Target: acyl carrier protein from Pedobacter.

Target sequence, numbered from its first residue: MNINQSEVLQIIATALECEPASLNLDSALGQHYNWDSFGHLSIMVALENKYNIEISEENIVKLQSVNDILNFISSQ

Starting design, an antibody Fv, with heavy and light chains each numbered sequentially from the first residue shown: VH: QVQLQESGPGLVKPSQTLSLSCTVSGGSLSDFRDIWSWIRQYPGKGLEWIGYIFFFWPPEYNPSLKSRITISQHTSENQFSLKLNSVTVADTAVYYCARFSLTTVTVTRTTIWGQGTMVTVSS VL: QSVLTQPPSASGSPGQSVTISCTGTSSKVGFANRVSWYQHHPGKAPKLIISENGKRASGVPDRFSGSKSGNTASLTVSGLQAEDEAEYYCSSRSEDRDIVFGGGTKLTVL

Computed backbone of the complex, before any changes:
Amino acid sequence: MNINQSEVLQIIATALECEPASLNLDSALGQHYNWDSFGHLSIMVALENKYNIEISEENIVKLQSVNDILNFISSQ
Amino acid sequence: QVQLQESGPGLVKPSQTLSLSCTVSGGSLSDFRDIWSWIRQYPGKGLEWIGYIFFFWPPEYNPSLKSRITISQHTSENQFSLKLNSVTVADTAVYYCARFSLTTVTVTRTTIWGQGTMVTVSS
Amino acid sequence: QSVLTQPPSASGSPGQSVTISCTGTSSKVGFANRVSWYQHHPGKAPKLIISENGKRASGVPDRFSGSKSGNTASLTVSGLQAEDEAEYYCSSRSEDRDIVFGGGTKLTVL
């Protein structure tokens, strides 16, 4: 799947209630102020809805960074 | 249709442990998109969040109560529980269990509450 | 950590509109707390009226509406009816990961 990186960053920023400019490829669960477990699940639900996909419990634990998320979505 | 029902003793003596269960029917505890919560309401006061749990993460507790709380899932019985240690008269309240939907784009699930159970802490 | 402040009471006559405010502090960039609204009739379970994104919950009449500006959320009940007499609570999450409730507003229909 061809993925617009800025679109994914915007989805993540909206879910975390942060500025998109505060995010980069290395931004991750527990390493960004708003990226806690609640924020992480908000991201996962937002991605499922946007891309009409189902993210497994296993992948939720594995998809910790912006880069992990981008790679996962493009592989779908 | 998902329904929640609290159960447990209505009367607890000071210094004892309050134990409550929430039975979920018509739905599953194993959906990570839902948050399973305990909330209480003091007589004549507003609601206070106690804590919540979701399927694969440790529970989160209200910091003011954290040292006394344990929230647990009992997936085989489709229940989750609250234990509150060392109760006092100040813990007298109506206790609710609830399911809150987790979403940032749209609310796709309703928030569902149990009917509540009155717990009195008295000698 | 935030506190959600509501007026303790509100009132209106049948057919009028009443607005209940919920004011908090924000620890998040550019946005106030995401706020949901609950209706609570004594002896019954609290009922979600307005979700955190401002949408009415299923089965809620369109005379209930929510809005938010800055750190203040508002619930408006138009066309007041006797059954609207209840306690109304705002709630927020994502602040320090806690779920927080306002103190509640007793709405009286005169």
């Amino acid at each position: 799947m061809n993925i617009n990186q800025s679109e994914v960053l915007q989805i993540i920023a909206t879910a975390l209630e942060c500025e998109p400019a505060s995010l980069n490829l290395d931004s991750a669960l527990g390493q960004h102020y708003n990226w806690d477990s609640f924020g992480h699940l908000s991201i996962m639900v937002a991605l499922e809805n946007k891309y009409n996909i189902e993210i497994s419990e296993e992948n939720i634990v594995k998809l910790q960074s912006v880069n992990d998320i981008l790679n996962f979505i493009s592989s779908q | 249709q998902v329904q929640l029902q609290e159960s447990g003793p209505g009367l607890v003596k000071p210094s004892q442990t309050l134990s409550l269960s929430c039975t979920v029917s018509g739905g599953s505890l194993s959906d990570f998109r839902d948050i399973w919560s305990w909330i209480r309401q003091y007589p004549g006061k507003g609601l206070e969040w106690i804590g919540y749990i979701f399927f694969f993460w440790p529970p989160e507790y209200n910091p003011s109560l954290k040292s006394r709380i344990t929230i647990s899932q009992h997936t085989s019985e489709n229940q989750f529980s609250l234990k509150l240690n060392s109760v006092t008269v100040a813990d007298t309240a109506v206790y609710y269990c609830a399911r809150f939907s987790l979403t940032t784009v749209t609310v796709t699930r309703t928030t569902i509450w149990g009917q509540g159970t009155m717990v009195t802490v008295s000698s | 950590q935030s506190v959600l402040t509501q007026p303790p009471s509100a009132s209106g006559s049948p057919g009028q509109s009443v607005t209940i405010s919920c004011t908090g502090t924000s620890s998040k960039v550019g946005f106030a707390n995401r706020v949901s609204w609950y209706q609570h009739h004594p002896g019954k379970a609290p009922k979600l009226i307005i979700s955190e994104n401002g949408k009415r919950a299923s089965g809620v009449p369109d005379r209930f509406s929510g809005s938010k500006s800055g750190n203040t959320a508002s619930l408006t009940v138009s066309g007041l009816q006797a059954e609207d007499e209840a306690e109304y609570y705002c709630s927020s999450r994502s602040e320090d990961r806690d779920i927080v409730f306002g103190g509640g507003t007793k709405l009286t229909v005169l």

Every structure and every binding effect described here is computed; none has been measured.

## Design 1: heavy W57L, light R97H

The parent sequence here is the starting design. Heavy W57, in CDR-H2, lies against target S37 only. Light R97, in CDR-L3, touches target D36 and forms a salt bridge with it. The two mutations put a smaller aliphatic side chain at the first position and a weaker base at the second.

In this model, W57L with R97H renders the binder stickier toward the target. Both mutations carry forward into the parent sequence. Heavy L57 now reaches S37, H40, L41 and I60, while light H97 gives up the salt bridge but still touches N34 and D36. Leucine's fit among aliphatic neighbors probably contributes, though the pair was only tested together.

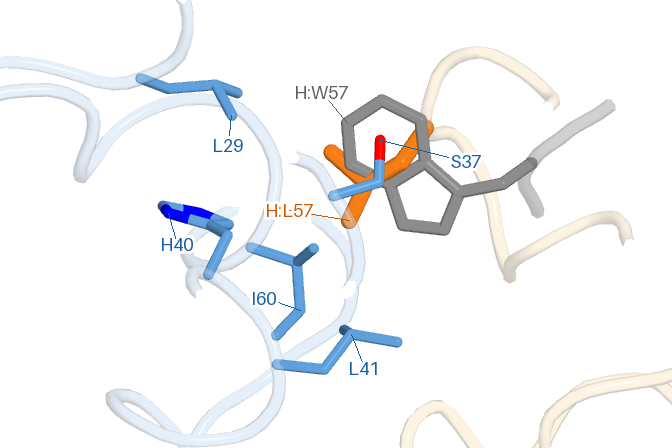
Heavy W57L, with the old side chain in gray, the new one in orange and target residues L29, S37, H40, L41 and I60 in blue. Throughout, dashed lines are the polar contacts of just the one model drawn; the text goes by what most predictions agree on, which may be fewer bonds.

## Design 2: heavy R33S, heavy F54L

Heavy R33, in CDR-H1, rests on target V45 and pairs with E48 in a salt bridge. Heavy F54, in CDR-H2, covers S37, F38 and L41. The mutations replace a long cation with a small polar residue, and an aromatic ring with an aliphatic chain.

The R33S and F54L change seems to hurt predicted binding, so the parent sequence stays as it is. Heavy S33 only grazes L41, L54 now sits on I60, and the whole pose shifts. Heavy F55 loses E57 and L57 loses S37. Serine has no charge to offer E48, which is a likely part of the loss.

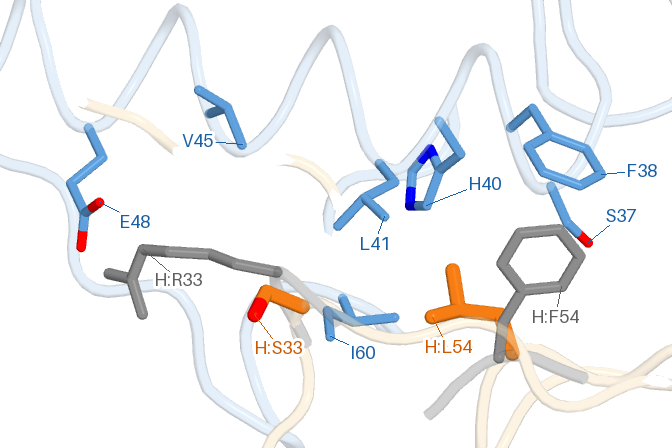
Heavy R33S and F54L, near target residues S37, F38, H40, L41, V45, E48 and I60.

## Design 3: heavy L57F, light R34K

Heavy L57, inherited from design 1, touches target S37, H40, L41 and I60. Light R34, in CDR-L1, lies along E17 and forms a salt bridge with it. One mutation brings back an aromatic ring at 57; the other swaps one cation for another.

With L57F and R34K, the binder is predicted to hold the target about as firmly as before, and the parent sequence is kept. Heavy F57 touches only S37 and L41, and light K34 keeps the salt bridge. Lysine's positive charge explains that much. Heavy P58 and E60 lose their hydrogen bonds to S37, yet the prediction barely moves, and the contacts don't say why.

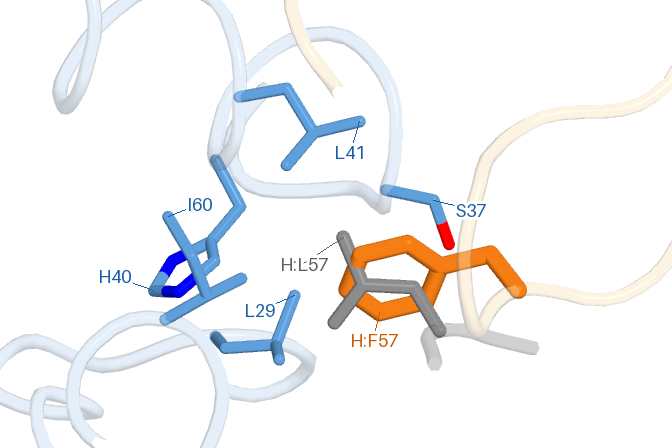
Heavy L57F, near target residues L29, S37, H40, L41 and I60.

## Design 4: heavy F54L, heavy L102K

Heavy F54 again covers target S37, F38 and L41. Heavy L102, in CDR-H3, sits on F38 and L41. F54L returns with a new partner, L102K, which places a charged side chain where a greasy one was.

Effect on predicted affinity, F54L with L102K: detrimental. The parent sequence doesn't change. Heavy L54 spreads over S37, H40, L41 and I60, but K102 leaves F38 and L41 for S42. A lysine is poorly suited to a hydrophobic patch, which may account for some of the drop; F54L could also contribute.

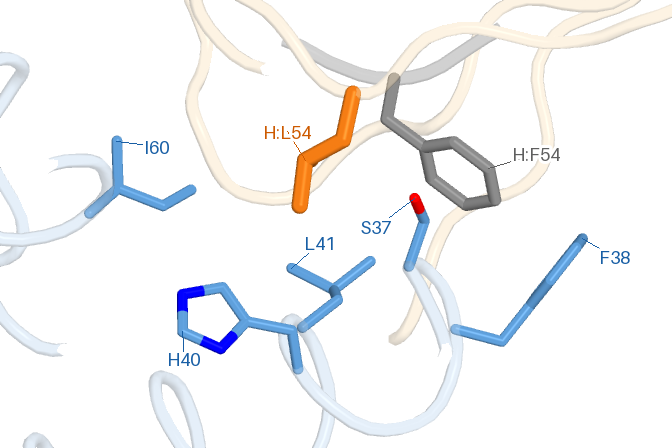
Heavy F54L, near target residues S37, F38, H40, L41 and I60.

## Design 5: heavy F56W, heavy P58T

Both residues are in CDR-H2. Heavy F56 touches target E57, and heavy P58 makes a hydrogen bond to S37 through its own backbone. The mutations enlarge the aromatic group at 56 and replace the rigid proline with threonine.

The effect of F56W and P58T on predicted binding is detrimental, and neither is carried forward. Heavy W56 moves to V61, while T58 has no steady contact with the target. Nearby, F54 loses F38, and L57 loses S37 and H40. The bulkier ring may disturb its neighbors, but the loss of proline is an equally plausible cause.

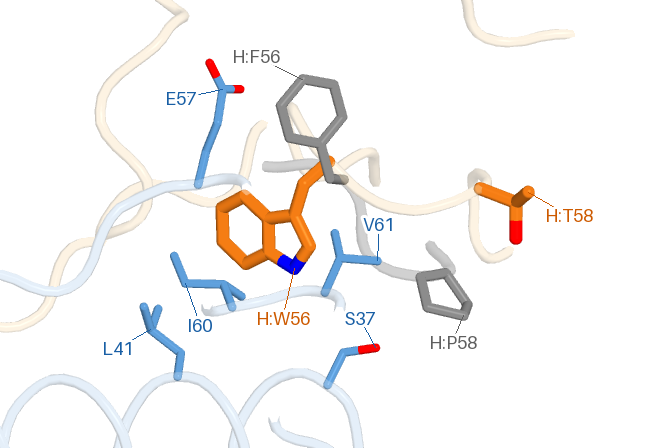
Heavy F56W and P58T, near target residues S37, L41, E57, I60 and V61.

## Design 6: heavy F54H, heavy E60Y

Heavy F54 has its usual contacts with target S37, F38 and L41. Heavy E60, also in CDR-H2, has a mixed role: its side chain makes a hydrogen bond to the backbone of S37, but its negative charge lies close to that of D36. The mutations make 54 more polar and remove the charge at 60.

In the presence of F54H and E60Y, predicted binding to the target appears largely unaffected, and the parent sequence stands. Heavy H54 touches L41 and I60, Y60 finds no steady contact, and the pose shifts. Relief from the repulsion at D36 may offset the lost contacts, but the pair can't be separated.

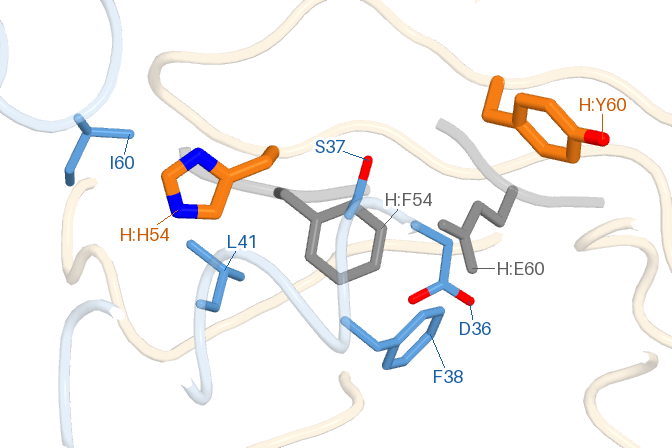
Heavy F54H and E60Y, near target residues D36, S37, F38, L41 and I60.

## Design 7: heavy F55L, heavy L102F

Heavy F55, in CDR-H2, touches target E57. Heavy L102 sits on F38 and L41. One mutation removes an aromatic ring and the other adds one.

In this model, F55L with L102F renders the binder neither noticeably more nor less sticky toward the target. The parent sequence is unchanged. Heavy L55 has no steady contact, and F102 keeps F38 but not L41. Both new residues are still hydrophobic, which may be why so little changes.

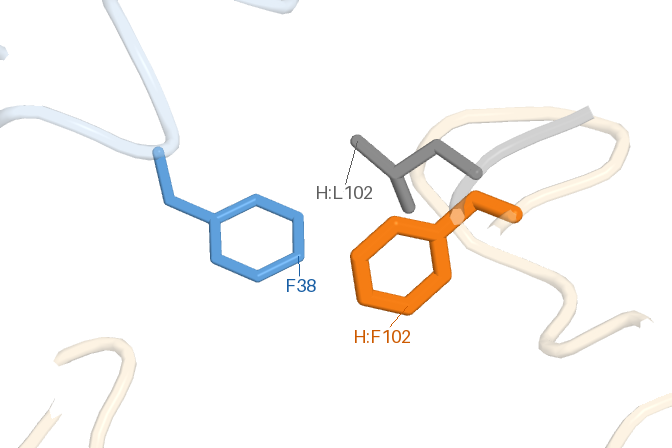
Heavy L102F, with the old binder laid onto the new pose, near target residue F38.

## Design 8: heavy R33H, heavy P58F

Heavy R33 contacts target V45 and forms the salt bridge with E48; heavy P58 supplies its backbone hydrogen bond to S37. The mutations put a weaker base at 33 and a large aromatic ring at 58.

The R33H and P58F change seems to hurt predicted binding, and the parent sequence stays. The modelled pose is too uncertain for any new contacts to be read. Histidine is mostly uncharged at neutral pH, so a weaker attraction to E48 is one possible reason.

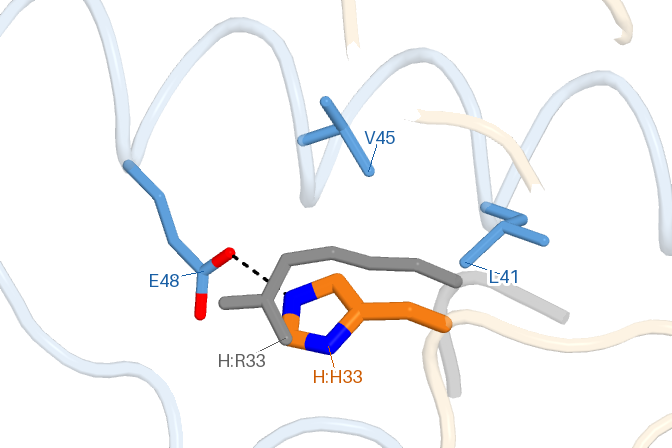
Heavy R33H, near target residues L41, V45 and E48.

## Design 9: heavy Y52F, heavy E60I

Heavy Y52, in CDR-H2, lies on target F38. Heavy E60 still makes its hydrogen bond to the S37 backbone while crowding the like charge of D36. Y52F removes only a hydroxyl group; E60I replaces an acid with an aliphatic side chain.

With Y52F and E60I, the binder is predicted to hold the target more firmly, and both mutations join the parent sequence. Heavy F52 keeps its place on F38, and I60 now touches D36 and F38. The loss of like-charge repulsion, together with a new hydrophobic contact, is the likely reason, though Y52F may have a share.

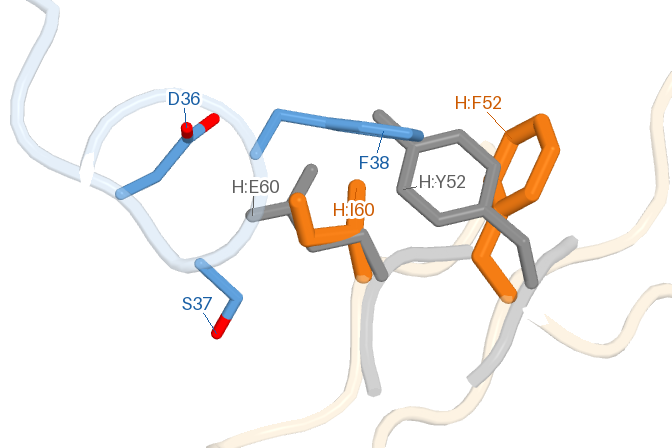
Heavy Y52F and E60I, near target residues D36, S37 and F38.

## Design 10: light G30I, light F31E

Both residues are in CDR-L1. Light G30 has no steady contact with the target, and light F31 only brushes E17. The mutations add an aliphatic side chain and an acidic one.

Effect on predicted affinity, G30I with F31E: essentially none expected. The parent sequence is kept. Neither I30 nor E31 makes a steady contact, which fits the flat result.

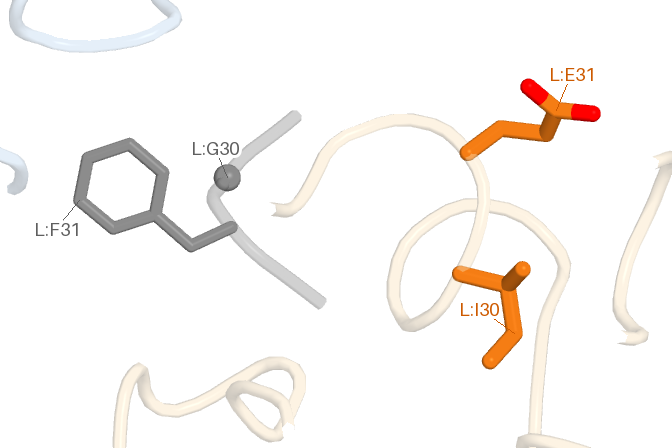
Light G30I and F31E, with the old binder laid onto the new pose; no target residue is close enough to be drawn.

## Design 11: light F31V, light R93K

Light F31 again only brushes target E17. Light R93, in CDR-L3, forms a salt bridge with D36. The mutations shrink the first side chain and exchange cations at the second.

The effect of F31V and R93K on predicted binding is roughly neutral, and the parent sequence remains. Neither V31 nor K93 shows a steady contact. Lysine does keep the positive charge, so some general attraction to D36 may persist, but the modelled contacts don't show it.

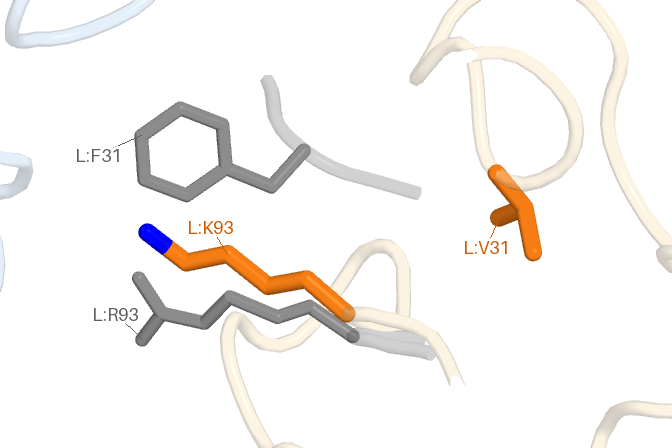
Light F31V and R93K, with the old binder laid onto the new pose; no target residue is close enough to be drawn.

## Design 12: heavy R33W, heavy F54Y

Heavy R33 holds its salt bridge with target E48, and heavy F54 covers S37, F38 and L41. The mutations replace the cation with a bulky neutral ring and add a hydroxyl group to the phenylalanine.

In the presence of R33W and F54Y, predicted binding to the target appears greatly diminished. The parent sequence doesn't change. No reliable pose emerges, so the new contacts are unknown. Losing the positive charge opposite E48 is a reasonable suspect.

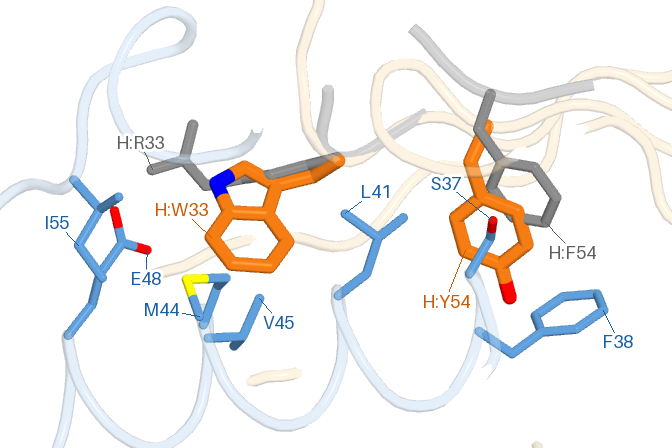
Heavy R33W and F54Y, laid onto the earlier design's pose, near target residues S37, F38, L41, M44, V45, E48 and I55.

## Design 13: light V29Y, light R93N

Light V29, in CDR-L1, has no steady contact with the target. Light R93 forms its salt bridge with D36. The mutations add an aromatic ring at 29 and remove the charge at 93.

In this model, V29Y with R93N renders the binder less sticky toward the target, and the parent sequence is retained. Light Y29 is still out of contact, and N93 only grazes D36 and F38, although light H97 regains D36. Asparagine is polar but neutral, so it can't replace the salt bridge.

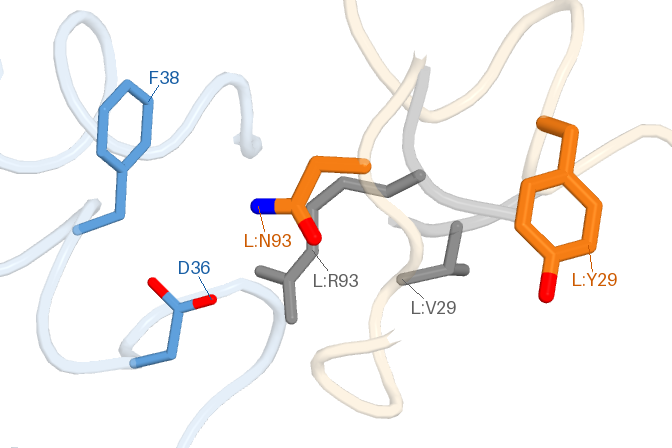
Light V29Y and R93N, with the old binder laid onto the new pose, near target residues D36 and F38.

## Design 14: heavy F32M, heavy L102F

Heavy F32, in CDR-H1, touches target L41, E57 and I60. Heavy L102 sits on L41. F32M exchanges a ring for a flexible chain, and L102F returns with this new partner.

The F32M and L102F change seems to help predicted binding, and both mutations enter the parent sequence. Heavy M32 now reaches I55, S56 and I60, while F102 touches L41 and V45. Contacts from heavy F54, F55 and F56 to L41, E57 and V61 are lost in exchange. Both new side chains suit a hydrophobic surface, but their separate shares are unknown.

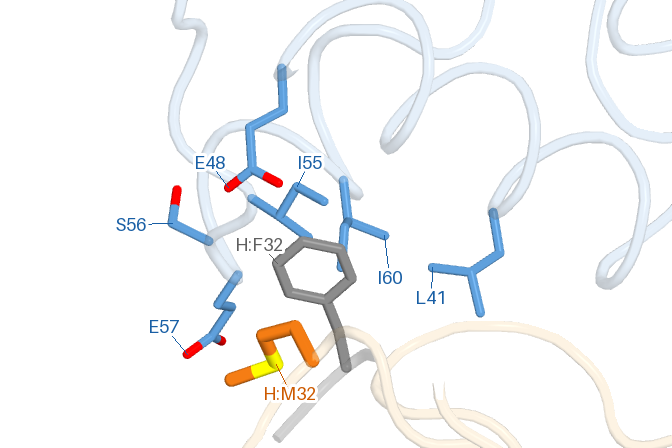
Heavy F32M, near target residues L41, E48, I55, S56, E57 and I60.

## Design 15: light A32Y, light R93L

Light A32, in CDR-L1, has no steady contact with the target. Light R93 pairs with D36 and also touches F38. The mutations add a ring at 32 and replace the cation with an aliphatic chain.

With A32Y and R93L, the binder is predicted to hold the target less firmly, so the parent sequence stays. Light Y32 makes no steady contact. Light L93 keeps F38 but has no charge for D36, a likely cause of the loss.

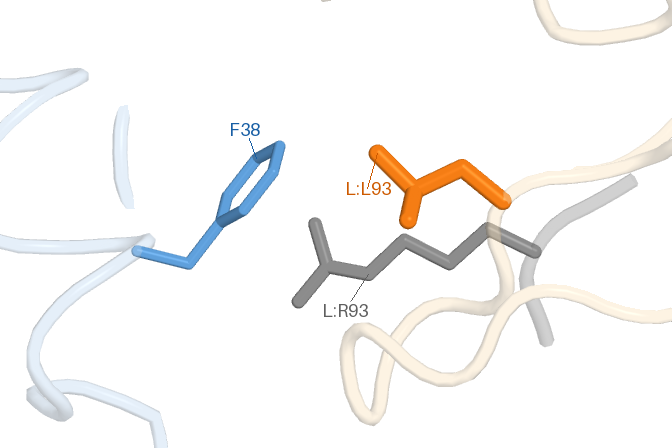
Light R93L, with the old binder laid onto the new pose, near target residue F38.

## Design 16: heavy F55V, heavy F56R

Heavy F55 now only grazes target I60, and heavy F56 touches E57. The mutations trim the first side chain and put a cation at the second.

Effect on predicted affinity, F55V with F56R: close to none. The parent sequence is kept. Heavy V55 still grazes I60, while R56 touches E57 and V61 and gains a salt bridge with E57. That opposite-charge pairing may only make up for the lost ring.

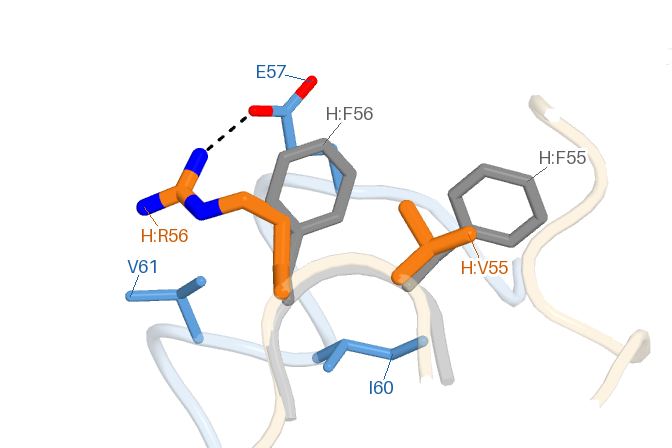
Heavy F55V and F56R, near target residues E57, I60 and V61.

## Design 17: heavy P58N, light R93T

Heavy P58 makes its backbone hydrogen bond to target S37; light R93 pairs with D36 and touches F38. The mutations replace proline with a more flexible polar residue and the cation with a short neutral one.

The effect of P58N and R93T on predicted binding is strongly detrimental, and neither is carried forward. Heavy N58 keeps the backbone hydrogen bond, but light T93 has no steady contact. The lost charge opposite D36 probably matters, though P58N may add to the damage.

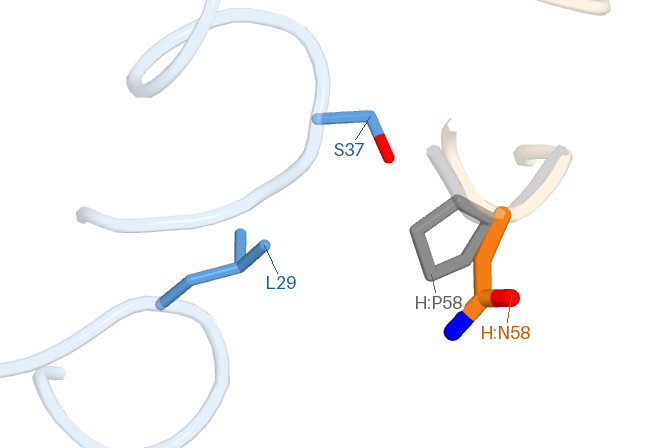
Heavy P58N, near target residues L29 and S37.

## Final design

The overall best is design 14. It carries heavy F32M, Y52F, W57L, E60I and L102F, and light R97H. It is predicted to bind far better than the starting design, with moderate confidence in the modelled interface.

Final sequence, heavy and light chains: VH: QVQLQESGPGLVKPSQTLSLSCTVSGGSLSDMRDIWSWIRQYPGKGLEWIGFIFFFLPPIYNPSLKSRITISQHTSENQFSLKLNSVTVADTAVYYCARFSFTTVTVTRTTIWGQGTMVTVSS VL: QSVLTQPPSASGSPGQSVTISCTGTSSKVGFANRVSWYQHHPGKAPKLIISENGKRASGVPDRFSGSKSGNTASLTVSGLQAEDEAEYYCSSRSEDHDIVFGGGTKLTVL

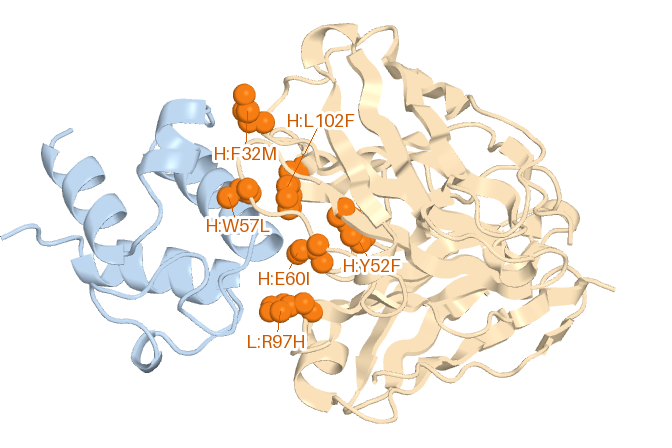
The whole final complex, with the target in pale blue, the binder in pale orange and the side chains that differ from the start as orange spheres.

## What this target wants from a binder

The predictions favor a hydrophobic heavy-chain surface flanked by well-placed positive charges. In CDR-H2, position 57 does well with leucine against S37, H40 and I60, and phenylalanine is about as good. Position 60 favors isoleucine beside D36 and F38; an acid there faces like charge. Phenylalanine at 52 rests on F38. Methionine at 32 and phenylalanine at 102 improve the prediction together, while lysine at 102 appears in a weaker design.

The cations deserve protection. Every design that replaces heavy R33, opposite E48, is predicted to be worse, though always with a second mutation. At light 93, opposite D36, the neutral replacements all accompany losses, while lysine is tolerated. Light 34 also accepts lysine in place of arginine, keeping its pairing with E17.

Phenylalanine at heavy 54 and proline at 58 are the safer choices: no tested replacement improves the prediction, but none was tested alone. Heavy 55 tolerates smaller hydrophobic residues, and 56 accepts arginine, while tryptophan there came with a loss. Light 30 and 31 make little or no contact, so mutations there offer little expected gain.